User: The target is a nitrogenase-associated protein from Gammaproteobacteria.

Target sequence: MTDLVFYEKPGCIGNKQQKAILRRLGVSLEVRDILSENWTAESLRSFFGNKAVPAWFNESAPQVKSGEINTDHLNETEALRLMVDQPILIKRPLMIYQSLKQSGFTVGPVLDYLGVNLNDGQKVETCPMSDQPCETVP

Starting nanobody, numbered sequentially along the chain: QWQLVESGGGLVQAGGSLRLSCTASGFAVSKHISGWYRQTAGNEREWVAFIYVGKATNYADSVKGRFTISRDNAKNTVYLQMNSLKPEDTAVYYCAAFDSRTIEFSWGQGTPVTVSS

Computed backbone of the complex, before any changes:
Amino acid sequence: MTDLVFYEKPGCIGNKQQKAILRRLGVSLEVRDILSENWTAESLRSFFGNKAVPAWFNESAPQVKSGEINTDHLNETEALRLMVDQPILIKRPLMIYQSLKQSGFTVGPVLDYLGVNLNDGQKVETCPMSDQPCETVP
Amino acid sequence: QWQLVESGGGLVQAGGSLRLSCTASGFAVSKHISGWYRQTAGNEREWVAFIYVGKATNYADSVKGRFTISRDNAKNTVYLQMNSLKPEDTAVYYCAAFDSRTIEFSWGQGTPVTVSS
């Protein structure tokens, strides 16, 4: 039995709801704290696939919301460096299952493999902590 | 509309085998998570097995090594092969498919399984 590795921000309501969905589907989770991982550019890059750099970012992070970080102006090297220094910037969750990797609880290799097709009108992706808005799942 | 129809339940002696079938309509089993739950009197439904779109499977600890989930995409059918049955496996077995649009399961009507000692 292979666990799905799920990198979360502890206390995030969105990540809690996402884990609940996966557990209802019989998926065993190995939960990790995204803020405590020793990330490198190489270890992060594989989660983003062919997505454009702005899609790699947690839009609810204070630095992105304020415009302090303009993701439209970053190349891959710059984005990964920022994320290694400040993992709160990474679009959560990061997931690994069956050697597949993805960022975000949206269309991607892991959720496609499972059969969790939430792209059409479903908003289970992001639930920032106390300093960020939290979108509820209906 | 999604429909799930179970069959294959019945009475069997401990140590015996049964194969449950679940025929789906309104969606393709190849494109959605399917699984089996069971329910005993006075308890909530509990998951038994899942088969994922990418063909990985998972089982509850109580049935690992005895039960096998599979699907036949051409027949739009999901199976649960239950071997080495125990009286504790006595339950109503429900086929389930996950509907990502609602984030809920669609359920069949259930098929009773009784395992006598």
């Amino acid at each position: 039995m292979t666990d799905l590795v799920f990198y979360e921000k502890p206390g995030c309501i969105g990540n809690k709801q996402q884990k609940a969905i996966l557990r209802r589907l019989g998926v065993s989770l190995e939960v990790r704290d995204i803020l405590s991982e020793n990330w490198t550019a190489e270890s992060l890059r594989s989660f983003f696939g062919n997505k454009a750099v702005p899609a790699w970012f947690n839009e609810s992070a204070p630095q992105v919301k304020s415009g302090e970080i303009n993701t439209d102006h970053l190349n891959e090297t710059e984005a990964l460096r920022l994320m290694v220094d400040q993992p709160i910037l990474i679009k959560r969750p990061l997931m690994i299952y069956q050697s597949l990797k993805q960022s975000g609880f949206t269309v991607g290799p892991v959720l496609d493999y499972l059969g969790v097709n939430l792209n059409d009108g479903q908003k289970v992706e992001t639930c920032p902590m106390s300093d960020q808005p939290c979108e509820t799942v209906p | 509309q999604w429909q799930l129809v179970e069959s294959g339940g019945g009475l069997v002696q401990a140590g015996g085998s049964l194969r449950l079938s679940c025929t789906a309509s309104g969606f393709a089993v190849s494109k959605h998570i399917s699984g089996w739950y069971r329910q005993t009197a006075g308890n909530e439904r509990e998951w038994v097995a899942f088969i994922y779109v990418g063909k990985a499977t998972n089982y509850a600890d109580s049935v690992k090594g005895r039960f096998t989930i599979s699907r036949d995409n051409a027949k739009n059918t999901v199976y649960l092969q239950m071997n080495s049955l125990k009286p504790e496996d006595t339950a109503v077995y429900y086929c389930a498919a996950f509907d990502s649009r609602t984030i809920e399961f669609s359920w069949g009507q259930g098929t009773p399984v009784t395992v006598s000692s």

Expert: All structures and binding outcomes here are computed predictions, untested by experiment.

User: In the first step, does changing the binder's S to N at position 100 and F to Y at position 105 undermine what the starting design does well?

Expert: Yes, predicted binding is far worse. In CDR3, N100 adds a hydrogen bond to the target's G115 backbone, and Y105 bonds to its R24 backbone. However, binder E104 loses its salt bridge to target R24, and binder V53 its backbone bond to target Y113. Neither substitution can be blamed alone, and the start remains the baseline.

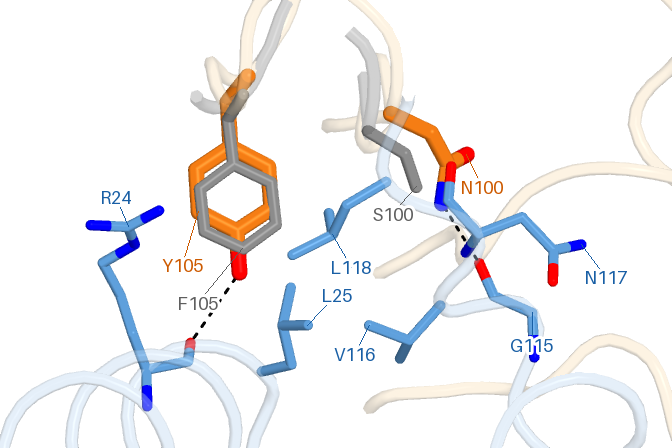
S to N at position 100 and F to Y at position 105, with old side chains gray, new ones orange, and target residues including R24 and N117 blue. These views use one predicted model apiece and draw its polar contacts as dashes; some don't hold up in repeat predictions, and the text doesn't count them.

User: Is N to R at position 58, with S to P at position 100, a downgrade?

Expert: Yes, a large predicted downgrade. Binder N58 and S100 hydrogen-bond to the target backbone at G26 and N117, respectively, whereas the variant cannot be placed reliably. Arginine's bulk or proline's rigidity could be responsible.

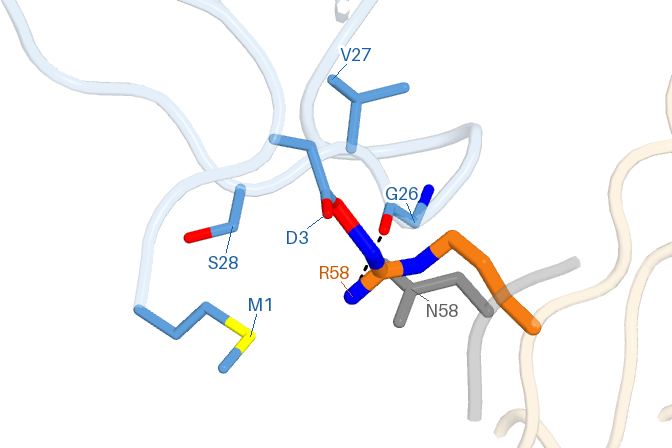
N to R at position 58, near target M1 and G26.

User: I to S at position 33, with V to I at position 53, would impair recognition. True?

Expert: True, modelled recognition suffers. In CDR1, I33 rests against target L25, L114 and G115, while serine offers only a hydrogen bond to the L114 backbone. In CDR2, I53 lacks valine's backbone pairing with target Y113 and L114. Either loss may matter.

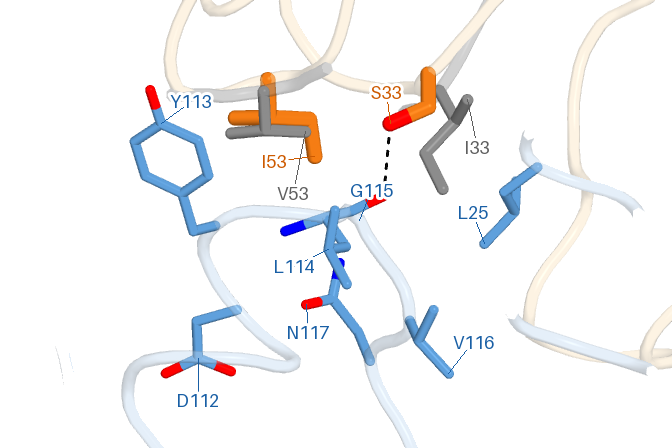
I to S at position 33 and V to I at position 53, near target L25, Y113 and L114.

User: Would I to K at position 103, with E to D at position 104, improve on the baseline?

Expert: No, it is a predicted setback. Binder D104 keeps the salt bridge to target R24, but K103 trades target I21 for L118, and binder Y37 loses its bond to the R24 backbone. Lysine's charge may suit these nonpolar neighbours poorly, though its effect is not isolated.

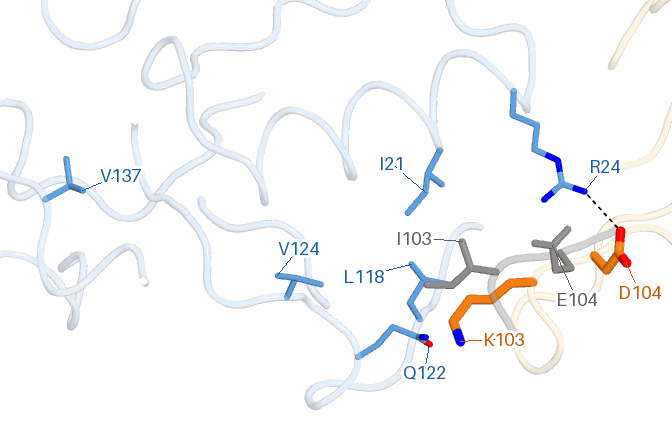
I to K at position 103 and E to D at position 104, near target I21, R24 and L118.

User: Is binding preserved with K to N at position 31?

Expert: Yes, predicted binding is essentially preserved. Both side chains only graze target N117, so there is probably little to gain or lose. The baseline stays.

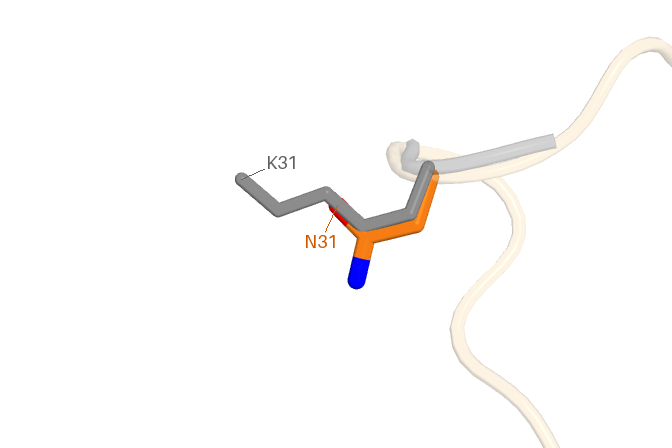
K to N at position 31, with no target residue close enough to draw.

User: Does I to Y at position 103 leave binding better or worse?

Expert: Better, as modelled, and this becomes the baseline. Y103 keeps the contact with target I21 and the bond to R24, and adds a hydrogen bond to the target's V116 backbone. A ring tipped with a hydroxyl can serve both nonpolar and polar partners, which may outweigh binder Y37 losing its bond to R24.

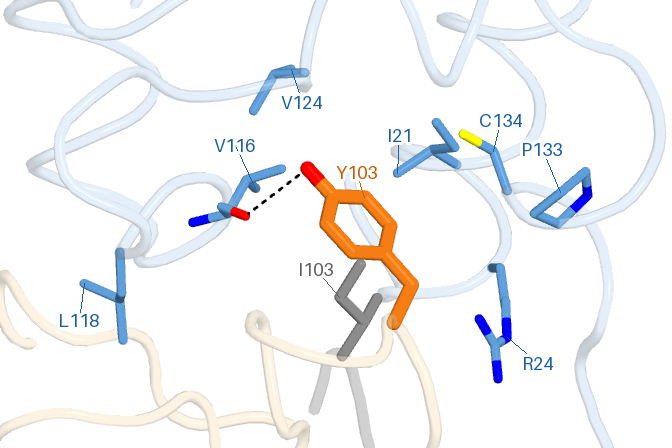
I to Y at position 103, near target I21, R24 and V116.

User: Does S to W at position 100 undermine this new baseline?

Expert: Yes, severely, in the prediction. Here S100 sits against target L118, and with tryptophan no dependable binding arrangement emerges. The large ring probably lacks room.

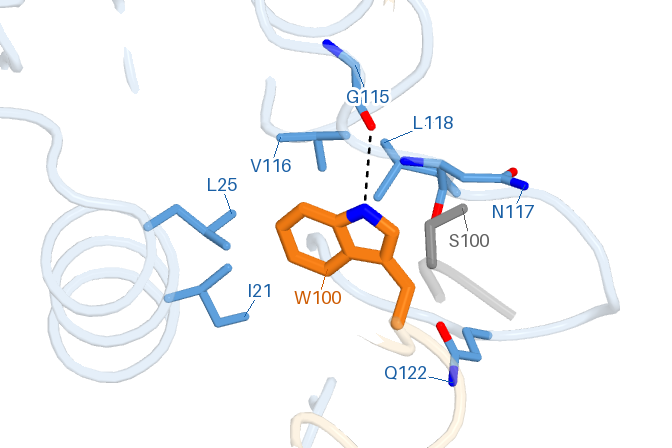
S to W at position 100, near target N117 and L118.

User: Should F to Y at position 98 count as a downgrade?

Expert: No, it is computed as a lateral move and is not kept. Either ring lies against target L25, and the hydroxyl gains no bond to the target. Binder A56 and Y103 lose packing against target Y113 and I21, respectively, at no evident cost.

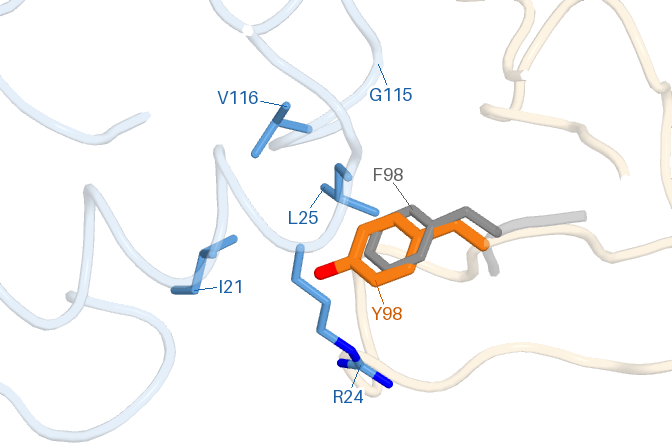
F to Y at position 98, near target I21 and L25.

User: R to E at position 101 would impair recognition. True?

Expert: Not true; predicted recognition holds steady, and the baseline stands. R101 only brushes target N119, and glutamate skims N117 and N119, which may explain why reversing the charge matters so little.

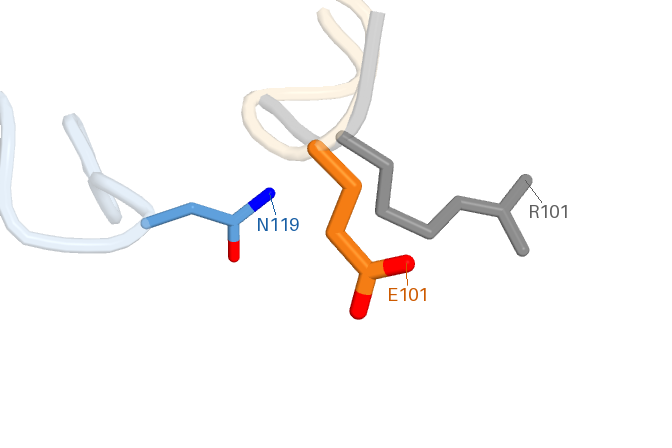
R to E at position 101, near target N119.

User: Would swapping in N to S at position 58 be an improvement?

Expert: Yes, a predicted improvement, and it is carried forward. Serine keeps the hydrogen bond to the target's G26 backbone while dropping asparagine's contact with target M1. A smaller polar residue may fit more easily, but the contacts do not explain the gain.

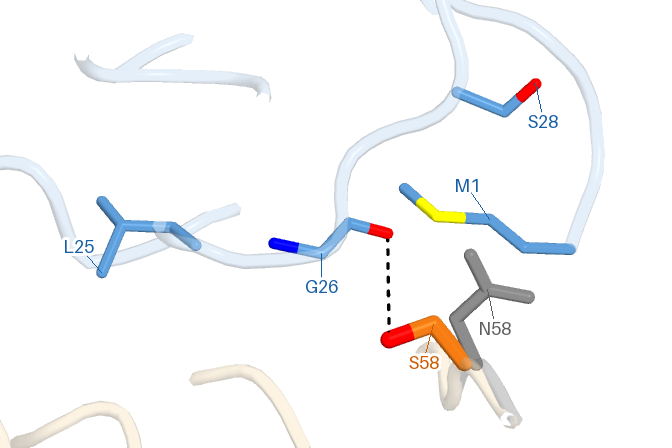
N to S at position 58, near target M1 and G26.

User: Does binding survive F to V at position 105?

Expert: No, it is expected to fall sharply. F105 leans on target R24 and L25, while the valine variant finds no convincing placement. A short, beta-branched side chain may fill this space poorly or alter the shape of CDR3.

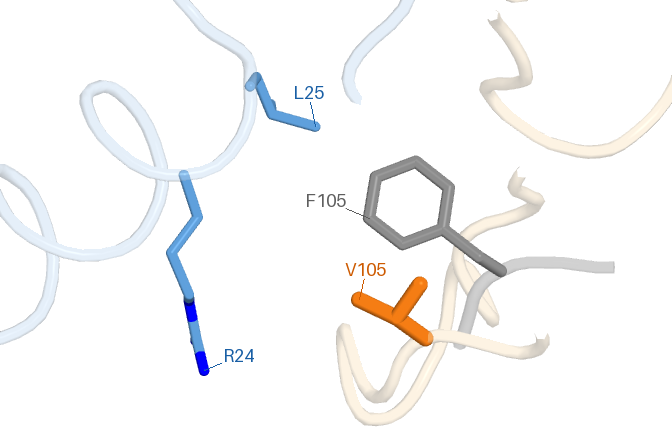
F to V at position 105, near target R24 and L25.

User: Tell me whether K to G at position 55, with Y to I at position 103, makes binding better or worse.

Expert: Better, by prediction, and both enter the baseline. Position 55 hardly meets target Y113 either way. The restored I103 keeps its bond to target R24 and contacts L118 in place of tyrosine's I21 and V124. Binder R101 gains a backbone bond to target Q122, while binder S58 loses its bond to G26. Since tyrosine earlier beats isoleucine, glycine may help by relaxing the CDR2 turn, but it is not tested alone.

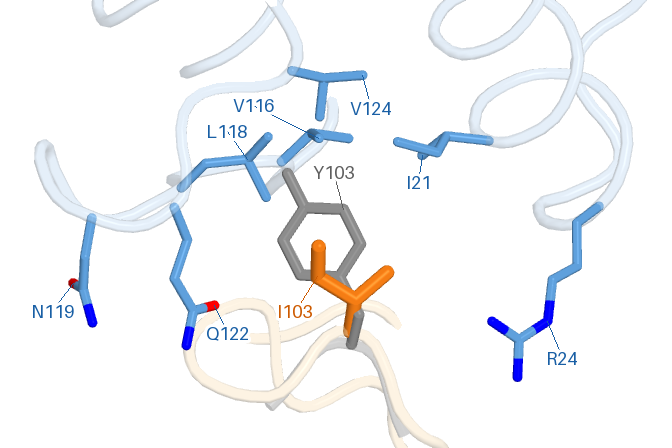
Y to I at position 103, near target I21, R24 and L118.

User: Does T to D at position 57, with I to T at position 103, undermine the baseline?

Expert: No, it keeps pace in the modelling, though it is not adopted. Position 57 stays at the fringe of target M1. T103 gives up target L118 but still bonds to R24 through its own backbone, which needs no particular side chain.

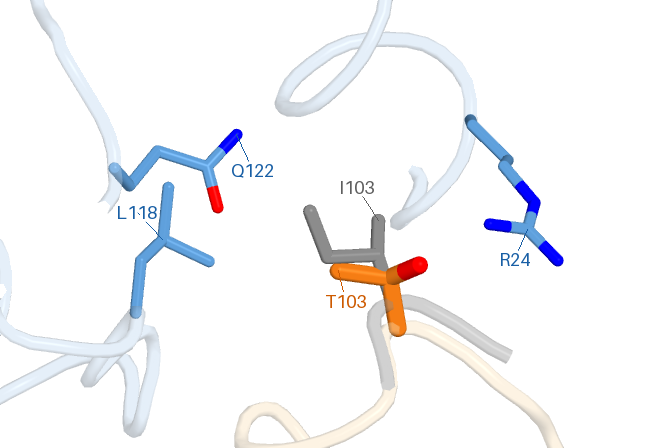
I to T at position 103, near target R24 and L118.

User: Is F to L at position 105 a downgrade?

Expert: No, predicted binding is about level, and F105 stays. Leucine loses the ring's contact with target L25 and scarcely reaches R24. That contact thus seems dispensable, suggesting that valine's trouble lies more in its shape.

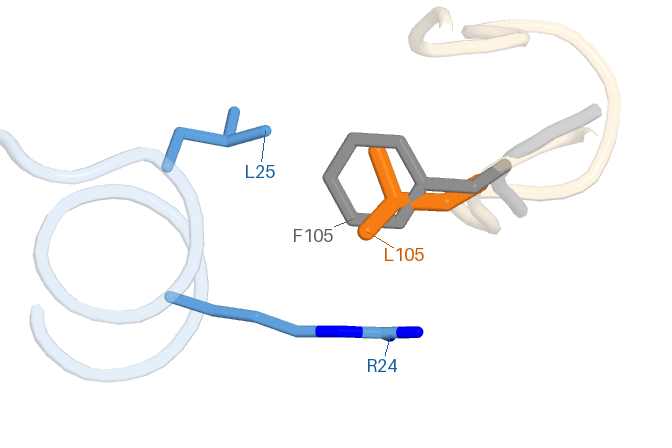
F to L at position 105, near target R24 and L25.

User: S to R at position 58, with S to P at position 100, would impair recognition. True?

Expert: True, the predicted damage is large. S58 touches target M1 and S100 bonds to the target's N117 backbone, but the variant has no trustworthy pose. These replacements again come together, so their effects cannot be separated.

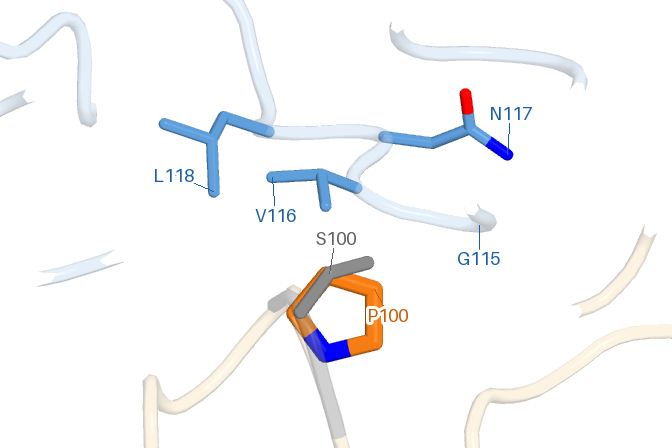
S to P at position 100, laid onto the earlier design's pose near target N117 and L118.

User: Would I to V at position 33, with A to G at position 56, improve the binder?

Expert: No, it is a computed setback. V33 loses target L114, although it gains a backbone bond to G115. G56 keeps its backbone bond to target Y113 but loses alanine's packing against Y97 and Y113. Trimming these nonpolar groups plausibly loosens the fit despite new contacts elsewhere.

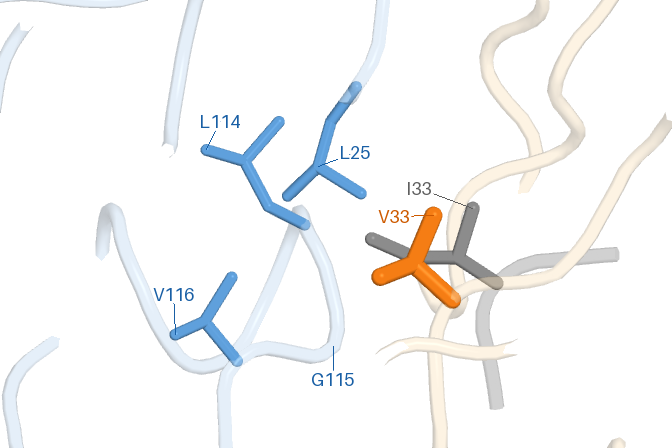
I to V at position 33, near target L25, L114 and G115.

User: Is binding preserved with R to K at position 101?

Expert: Yes, expected binding is about the same, so the baseline stands. The backbone bond to target Q122 disappears and lysine just skims target N119, suggesting that this bond contributes little.

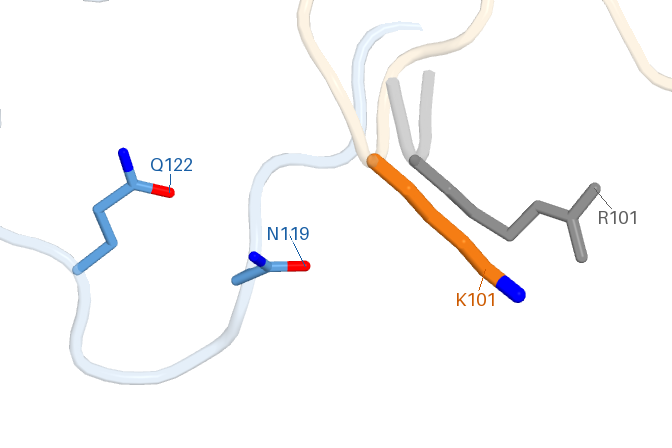
R to K at position 101, near target N119 and Q122.

User: Which design is best overall?

Expert: The best carries K to G at position 55 and N to S at position 58, with position 103 back at isoleucine. It is predicted to bind far better than the start, with a confidently modelled interface.

Final sequence: QWQLVESGGGLVQAGGSLRLSCTASGFAVSKHISGWYRQTAGNEREWVAFIYVGGATSYADSVKGRFTISRDNAKNTVYLQMNSLKPEDTAVYYCAAFDSRTIEFSWGQGTPVTVSS

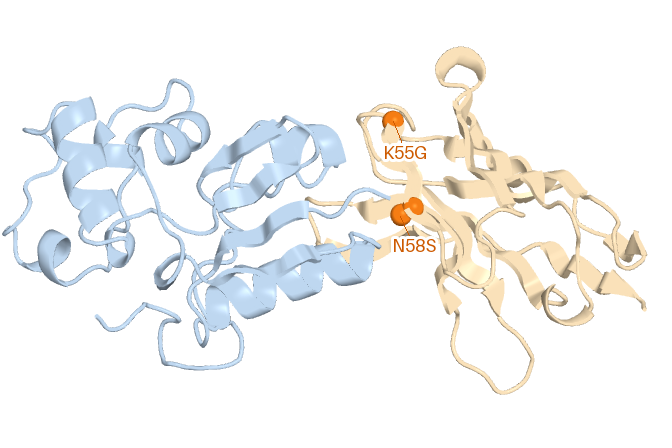
The final complex, with the target pale blue, the binder pale orange, and side chains that differ from the start as orange spheres.

User: What does this target want from a binder?

Expert: The predictions favor nonpolar cover over target L25, L114 and G115, supplied by binder I33, F50, Y52, V53 and F98. They also favor hydrogen bonds to exposed target backbone: binder Y52 to L25 and G26, V53 and G54 along Y113 and L114, and S100 to N117. Small residues suit CDR2, with glycine at 55, alanine at 56 against target Y97 and Y113, and serine at 58.

Binder position 103 holds target R24 through its backbone and accepts isoleucine, tyrosine or apparently threonine. Position 105 takes phenylalanine or leucine, while 31 and 101 tolerate the substitutions tried. The predictions argue against tryptophan at 100 and valine at 105. From paired substitutions only, they also disfavor shrinking I33, R58 with P100, N100 with Y105, and K103 with D104.